The target was a cytosolic protein from Bacillaceae, or possibly one domain of it.

Target sequence: MGFRDVIVFISSNRTETREAHQNDQLKTRYYKGSKEKVMEAVEHLIKKNGFHVKRAELERGEIIGQQQKGTKQLIIATVITVRPFKTAVDFSISTDSLLPTDFGKSKKQVISFYEQLDKTLTFIGTGIGDELL

Starting minibinder sequence: DEEIRRLLAIIFRAMYREVIEEIEEEEGEEEGEEDEEEDEEELIESDVEIAMQLMKDGFSLSTIVDLFHRKYRRFYELKRLAAQ

Structure prediction before any mutation:
């Protein structure tokens, strides 16, 4: 198993965020706002960036979208309030391709989405879910 | 189409329960509540409906299943953080 094989294996055609991500740009980001307000901003952002929203469910705090222009992709955004007006946003983007990698496209998209959210919402911090308890 | 729906429901239900077991083993958890079973059925049926639509849109089953597996794990983890 060569070095390239390891890179291809871990460089997948999908990107997800999480609390303890190795890449700081992909750590779960927290915003000051109600679940409803944050969810509206996330849904608007997803639509603005070419995704068709298949479902947006406030009670579960989830948005599911898809895009087929050029690249077939699925996105799920998860919006959960952990404290009053402290709301976490996670993204997961998957590229539906025969290739085992999307050459970093989904990673760049997630990072761009967070950058856009930071301009629209009040950012509180990253990877701080346990600290907010 | 009805058989595909049933197969997806079986797959998604098994996947959802497996995710819960993995997280409960890692963190310890009280045994389930009966209301959780009703919420599970609504979740699975709703997700299967979306999965059927995505298949009709031309997305591969493997991509769809992987997406929902990640959704279940992340949603459950965040839900537990919010409840603490």
């Amino acid at each position: 198993m060569g070095f390239r094989d390891v890179i291809v294996f871990i460089s997948s055609n999908r990107t997800e965020t999480r609390e303890a991500h190795q890449n700081d740009q992909l750590k779960t980001r927290y915003y000051k706002g109600s679940k409803e307000k944050v969810m509206e901003a996330v849904e608007h952002l997803i639509k603005k960036n070419g995704f068709h929203v298949k479902r947006a469910e406030l009670e579960r705090g989830e948005i599911i979208g898809q895009q087929q222009k050029g690249t077939k992709q699925l996105i799920i955004a998860t919006v959960i309030t952990v404290r009053p007006f402290k709301t976490a946003v996670d993204f997961s983007i998957s590229t539906d391709s025969l290739l085992p990698t999307d050459f970093g496209k989904s990673k760049k998209q997630v990072i761009s989405f967070y950058e856009q959210l930071d301009k629209t919402l009040t950012f509180i911090g990253t990877g701080i879910g346990d600290e907010l308890l | 189409d009805e058989e595909i729906r049933r197969l997806l429901a079986i797959i998604f239900r098994a996947m959802y329960r497996e995710v819960i077991e993995e997280i409960e083993e890692e963190e310890g958890e009280e045994e389930g509540e009966e209301d959780e079973e009703e919420d599970e059925e609504e979740l699975i049926e709703s997700d299967v409906e979306i999965a059927m639509q995505l298949m009709k849109d031309g997305f591969s089953l493997s991509t769809i299943v992987d997406l929902f597996h990640r959704k279940y794990r992340r949603f459950y983890e965040l839900k537990r953080l919010a409840a603490q």

All structures and outcomes were computed, not measured, with each effect inferred by comparing predicted complexes.

Binding was first evaluated for the binder swaps D39→E and L81→I, which together were predicted to help. Position 39, in the second helix, made no steady target contact with either side chain. In the third helix, L81 had rested against target G129 and L133. The branched isoleucine kept G129, exchanged L133 for target E19 and V82, and formed a backbone hydrogen bond to target R83. This closer fit probably contributed, although the swaps were not tested separately. The variant became the parent sequence.

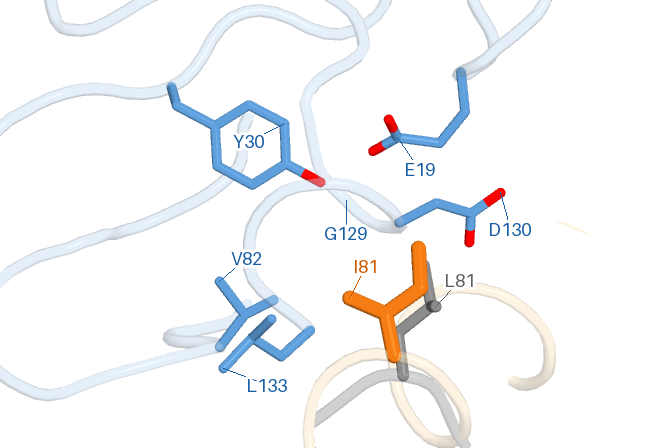
L81→I near target E19, V82, G129 and L133, with the old side chain gray, the new one orange and target residues blue. Dashes in these pictures mark polar contacts in a single prediction; only those that persist from model to model count as bonds in the text.

A variant with E42→Q and R70→Q performed like the parent sequence in the predictions. Binder position 42 only grazed target R60 either way. In the third helix, R70 had hydrogen-bonded to target S92 and S94 but lay near the likewise positive target R14. Glutamine removed that repulsion while keeping only the S92 contact, so gain and loss may have cancelled. Neither swap was kept.

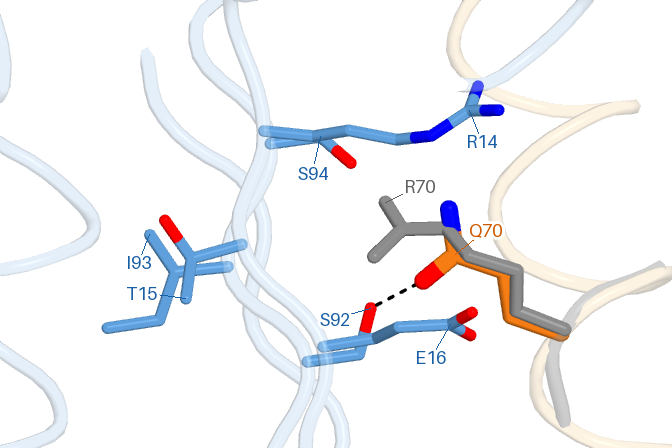
R70→Q beside target R14, E16, S92 and S94.

The third-helix swaps K71→F and L78→D were expected to weaken the complex. Phenylalanine still lay against target E62 and I76 but could not reproduce the lysine's salt bridge to E62. Binder L78 had covered the nonpolar target residues I80 and A88, whereas aspartate lost A88 and brought negative charge near target E19 and D90. Either change could explain the decline, and both were discarded.

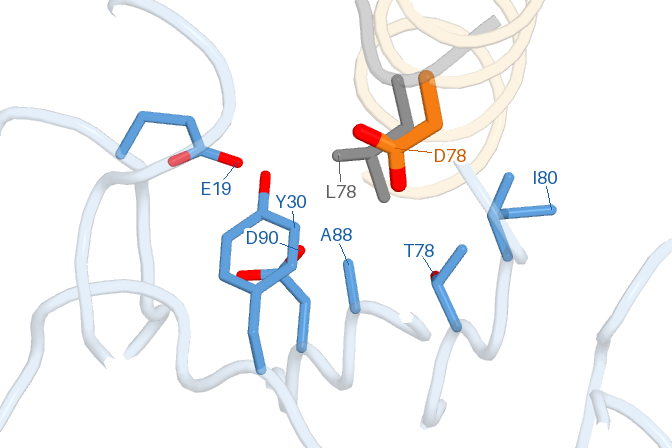
L78→D among target E19, I80, A88 and D90.

Introduced into the third helix, T63→I and R70→H left the predicted affinity about the same. Isoleucine gave up the threonine's hydrogen bond to target D96 but added contact with target S94. Histidine avoided target R14 and traded the arginine's hydrogen bonds to two target serines for one to the backbone of target T17. Position 70 again seemed tolerant, and the parent sequence stood.

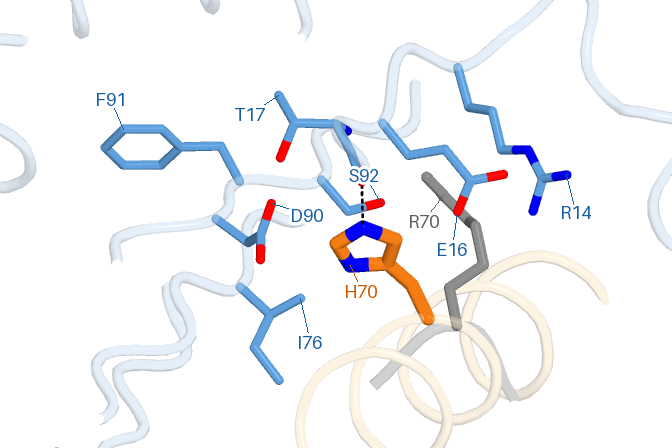
R70→H near target R14, E16, T17 and S92.

The pair L54→I and F75→Y helped predicted binding. In the second helix, isoleucine stayed against target K54 and L74 but left target Q66, which binder D57 now pressed against. In the third helix, tyrosine met target R60 and I80 just as phenylalanine had. Both swaps preserved the character of the side chain, and the contacts did not clearly explain the gain. Both entered the parent sequence.

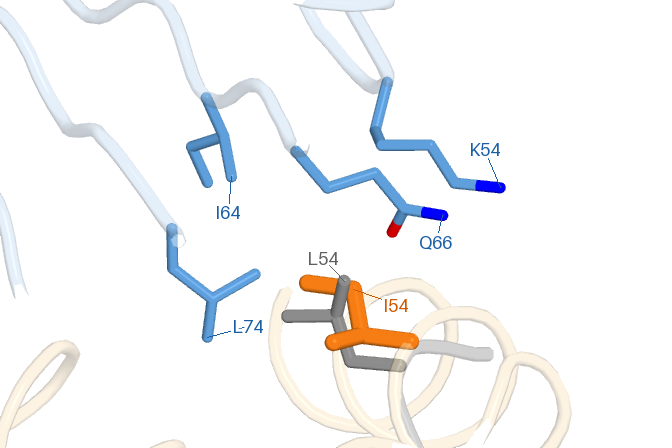
L54→I with target K54, I64, Q66 and L74.

With I54→Q and D66→Q, the modelled binder underperformed the parent sequence. Glutamine at binder position 54 lost target K54 and set a polar group beside the hydrophobic target L74. In the third helix, binder D66 had formed a salt bridge with target R14. Its neutral replacement reached target I10 and hydrogen-bonded to target S94, but these contacts apparently did not make up for the losses. The variant was dropped.

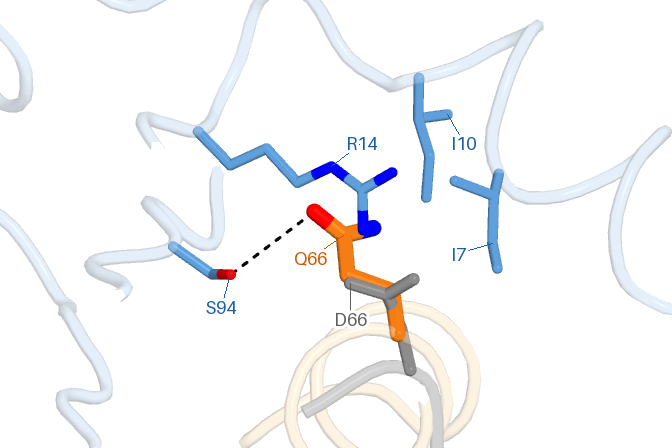
D66→Q near target I10, R14 and S94.

The swaps F59→V and A82→L were expected to weaken the complex greatly. From the loop between the second and third helices, the ring of binder F59 had spread across target Q66, Q68, K72, Q73, L74 and D96. The smaller valine reached only the last two. Binder A82 had sat against target V82 with a backbone hydrogen bond to target R83, and leucine lost both contacts, perhaps because it was too bulky. Neither swap was retained.

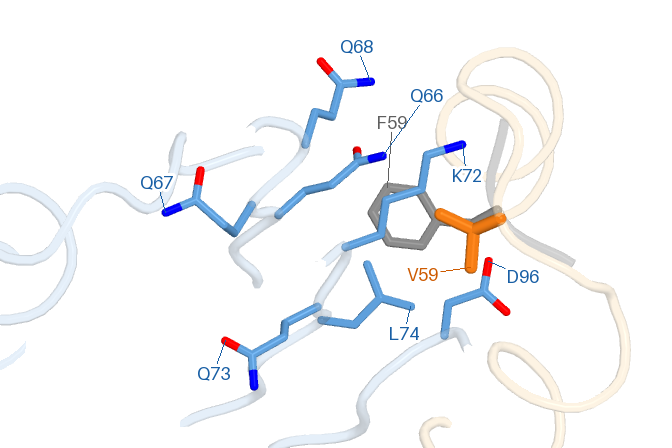
F59→V facing target Q66, Q68, K72, Q73, L74 and D96.

Introducing F59→D and L67→V compromised the predicted affinity. Aspartate hydrogen-bonded to target Q66 and touched target L74, but it gave up most of the ring's coverage and placed a negative charge near target D96. In the third helix, valine kept the leucine's contacts with target L74 and I76. Position 59 was therefore the likelier cause, and the parent sequence was unchanged.

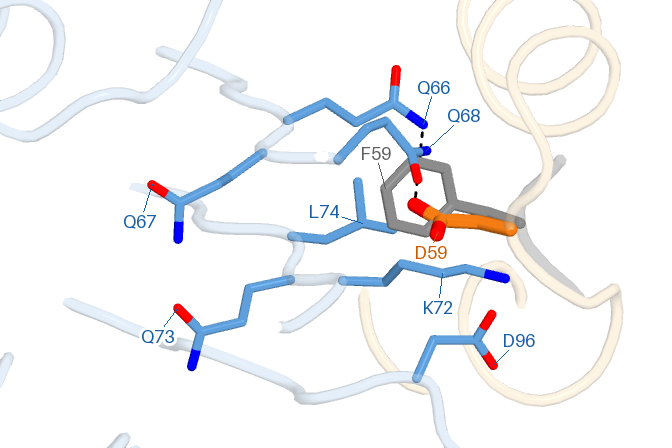
F59→D beside target Q66, L74 and D96.

Binding was evaluated for I81→F and A82→G, which were predicted to hurt it. Phenylalanine kept the isoleucine's contacts and added target L133, but glycine only brushed target V82 and R83, losing the alanine's backbone hydrogen bond. Glycine has no methyl group to bury and tends to loosen helices, which may have outweighed the ring's added contact. Both swaps were set aside.

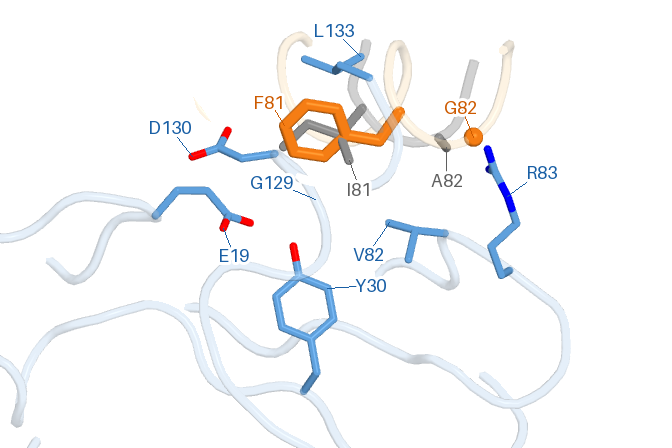
I81→F and A82→G near target E19, V82, R83, G129 and L133.

A variant carrying I50→W and D66→Y fell short of the parent sequence in the predictions. In the second helix, tryptophan kept the isoleucine's contact with target R55 and added target K54. Tyrosine lay against target R14 and S94 and hydrogen-bonded to target E16, but it could not form the aspartate's salt bridge to R14. Both variants lacking that bridge had fared worse, suggesting that it mattered, though each carried a second swap. This variant was not kept.

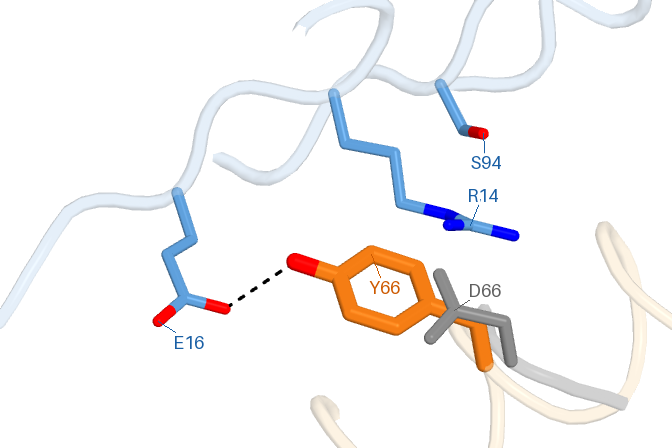
D66→Y with target R14, E16 and S94.

The combination of F59→Y and I64→K was expected to weaken the complex severely. The binder could no longer be placed on the target with confidence, so no new contacts could be read. Binder I64, in the third helix, had only skimmed target L74 and may have supported the binder's own fold, where a charge would be costly. Alternatively, the tyrosine hydroxyl may not have fitted the site that F59 filled. The cause remained uncertain, and both swaps were discarded.

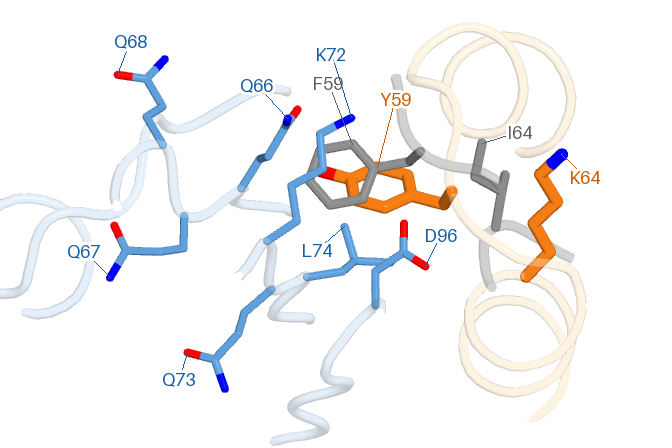
F59→Y and I64→K, with target Q66, Q68, K72, L74 and D96.

With D57→E and K71→L, the predicted affinity dropped sharply. At the end of the second helix, D57 had made a salt bridge with target K54 and hydrogen bonds to target Q66 and Q68. Glutamate, one carbon longer, managed only a hydrogen bond to Q68, suggesting that reach mattered as well as charge. Leucine at binder position 71, like phenylalanine earlier, touched target E62 and I76 without the salt bridge. The parent sequence stood.

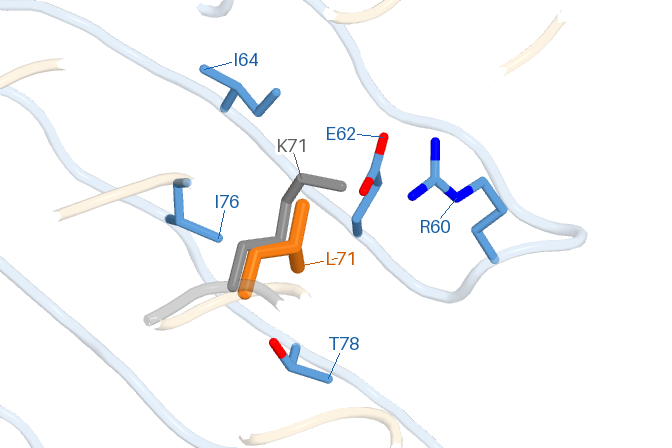
K71→L near target R60, E62 and I76.

The swaps L43→V and L67→A together helped predicted binding. In the second helix, valine lay against target R60 as leucine had, and binder E39, one turn away, gained a salt bridge to that arginine. Alanine kept target L74 but lost target I76. The smaller side chains may have let the helices settle more comfortably, although neither could be credited alone. This variant became the parent sequence.

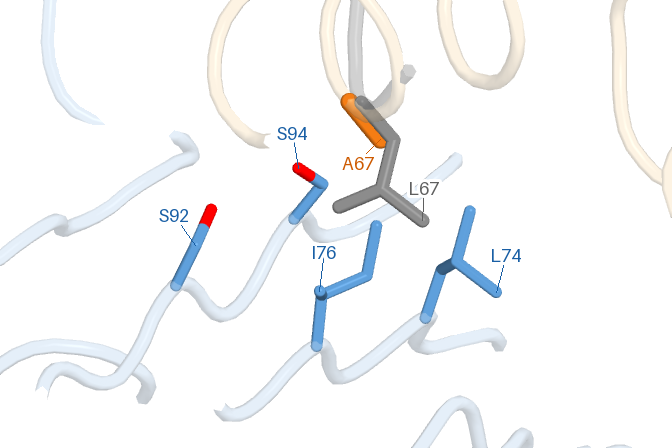
L67→A facing target L74 and I76.

Assessed together, I50→L and Q53→E gave a modelled binder that matched the parent sequence. Leucine kept the isoleucine's contacts with target R55 and I64 and added target K54. One turn along the second helix, glutamate turned a glancing contact with K54 into a salt bridge. Exposed salt bridges often yield little because water competes for both charges, which may have applied here. Neither swap was adopted.

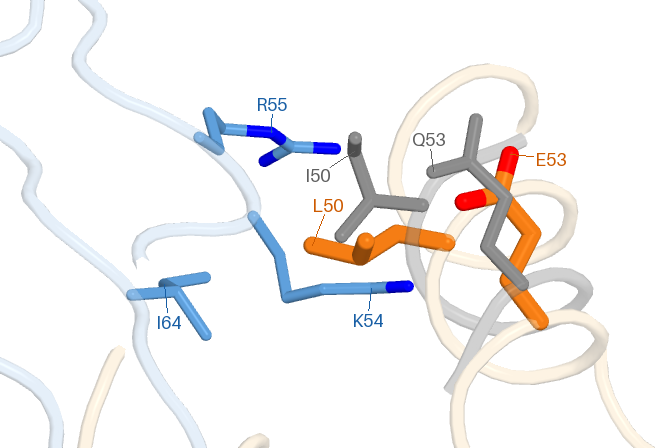
I50→L and Q53→E beside target K54, R55 and I64.

The pair I23→V and I50→L was expected to leave the complex about as strong as before. Binder position 23, in the first helix, had no steady target contact before or after. Leucine again met target K54, R55 and I64, so position 50 seemed to accept either aliphatic isomer. The parent sequence was retained.

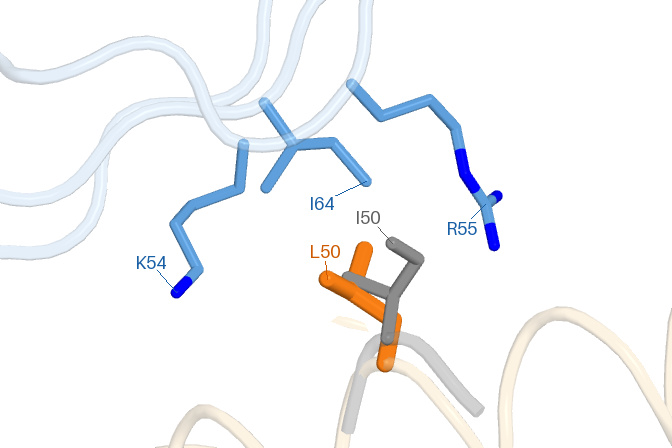
I50→L against target K54, R55 and I64.

Introduced together, Q53→E and Y76→L conserved the predicted affinity. Glutamate again bridged to target K54, while leucine in the third helix gave up the tyrosine's faint contact with target R60. Binder D47 replaced E39 as the salt-bridge partner of R60, suggesting that this pairing could shift at little cost. The swaps were not carried forward.

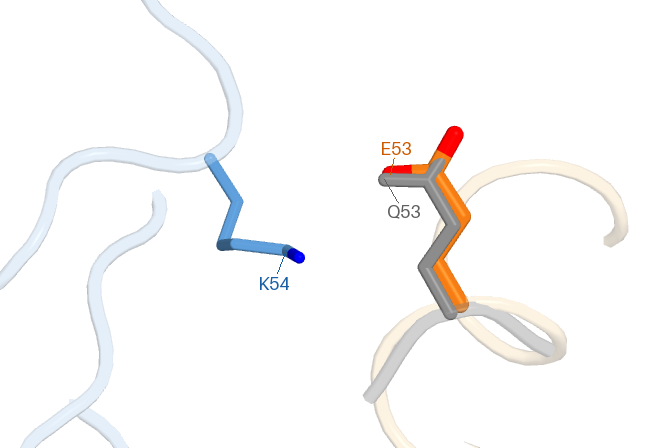
Q53→E next to target K54.

Binding was evaluated for A9→R and E24→R, which were predicted neither to help nor to hurt. Both positions lay in the binder's first helix and made no steady target contact with either side chain. The added positive charge was presumably too distant to matter, and the parent sequence stayed as it was.

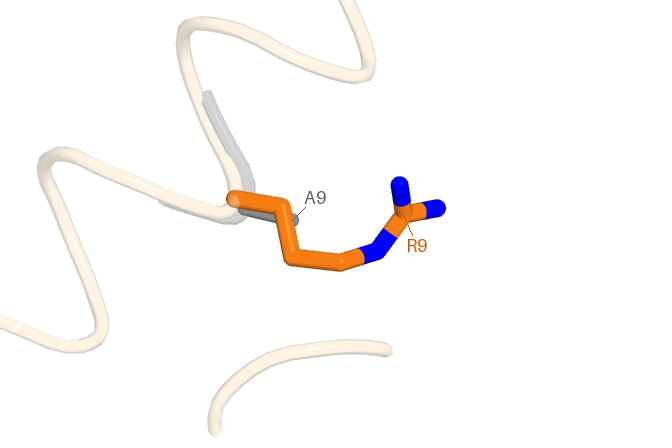
A9→R, with no target residue close enough to be drawn.

A variant with the second-helix swaps V43→T and S46→A performed like the parent sequence in the predictions. Threonine, similar in shape to valine, kept the contact with target R60 and added a hydrogen bond to it. Alanine lost the serine's hydrogen bonds to target R55. The two effects may have balanced, or both may have been small. Neither swap was kept.

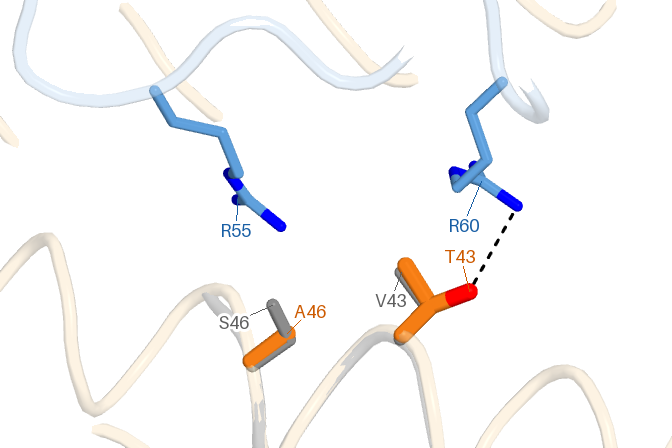
V43→T and S46→A beside target R55 and R60.

The best design overall thus carried D39→E, L43→V, L54→I, L67→A, F75→Y and L81→I. It was predicted to bind far better than the starting design, with a confidently modelled interface.

Final sequence: DEEIRRLLAIIFRAMYREVIEEIEEEEGEEEGEEDEEEEEEEVIESDVEIAMQIMKDGFSLSTIVDAFHRKYRRYYELKRIAAQ

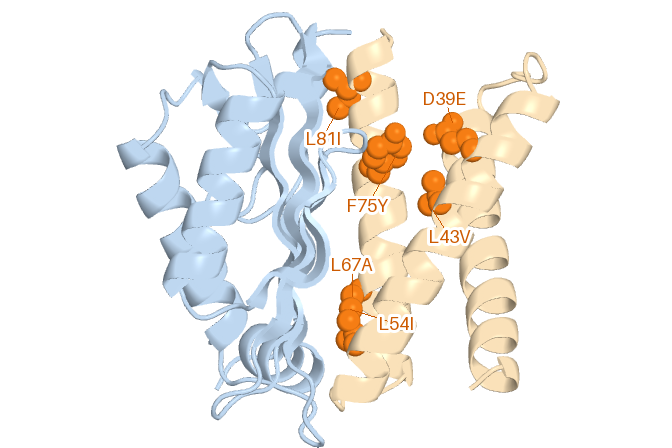
The whole final complex, with the target pale blue, the binder pale orange and the side chains that differ from the start as orange spheres.

The predictions favored a binder that laid its second and third helices across the target's strands. Because swaps came in pairs, the preferences at individual positions were inferences. The connecting loop appeared to need phenylalanine at position 59, covering target Q66, Q68, K72, Q73, L74 and D96. Three charged binder residues also seemed to carry the interface: the short D57 against target K54, D66 against target R14, and K71 against target E62. Compact aliphatic side chains suited binder positions 43, 50, 54 and 67. Farther along, the favored design placed Y75 and L78 against target I80, and I81 and A82 against target V82. Binder positions 53 and 70 and the tested first-helix sites tolerated change without benefit.

The predictions argued against replacing F59, lengthening D57, removing the charge from D66 or K71, or replacing A82 with leucine or glycine. They also disfavored variants with a polar residue at binder position 54, lysine at 64, or an acid at 78 near target E19 and D90. The variants they favored made modest changes in shape, largely among hydrophobic side chains, and kept the central ring and the three charge pairs intact.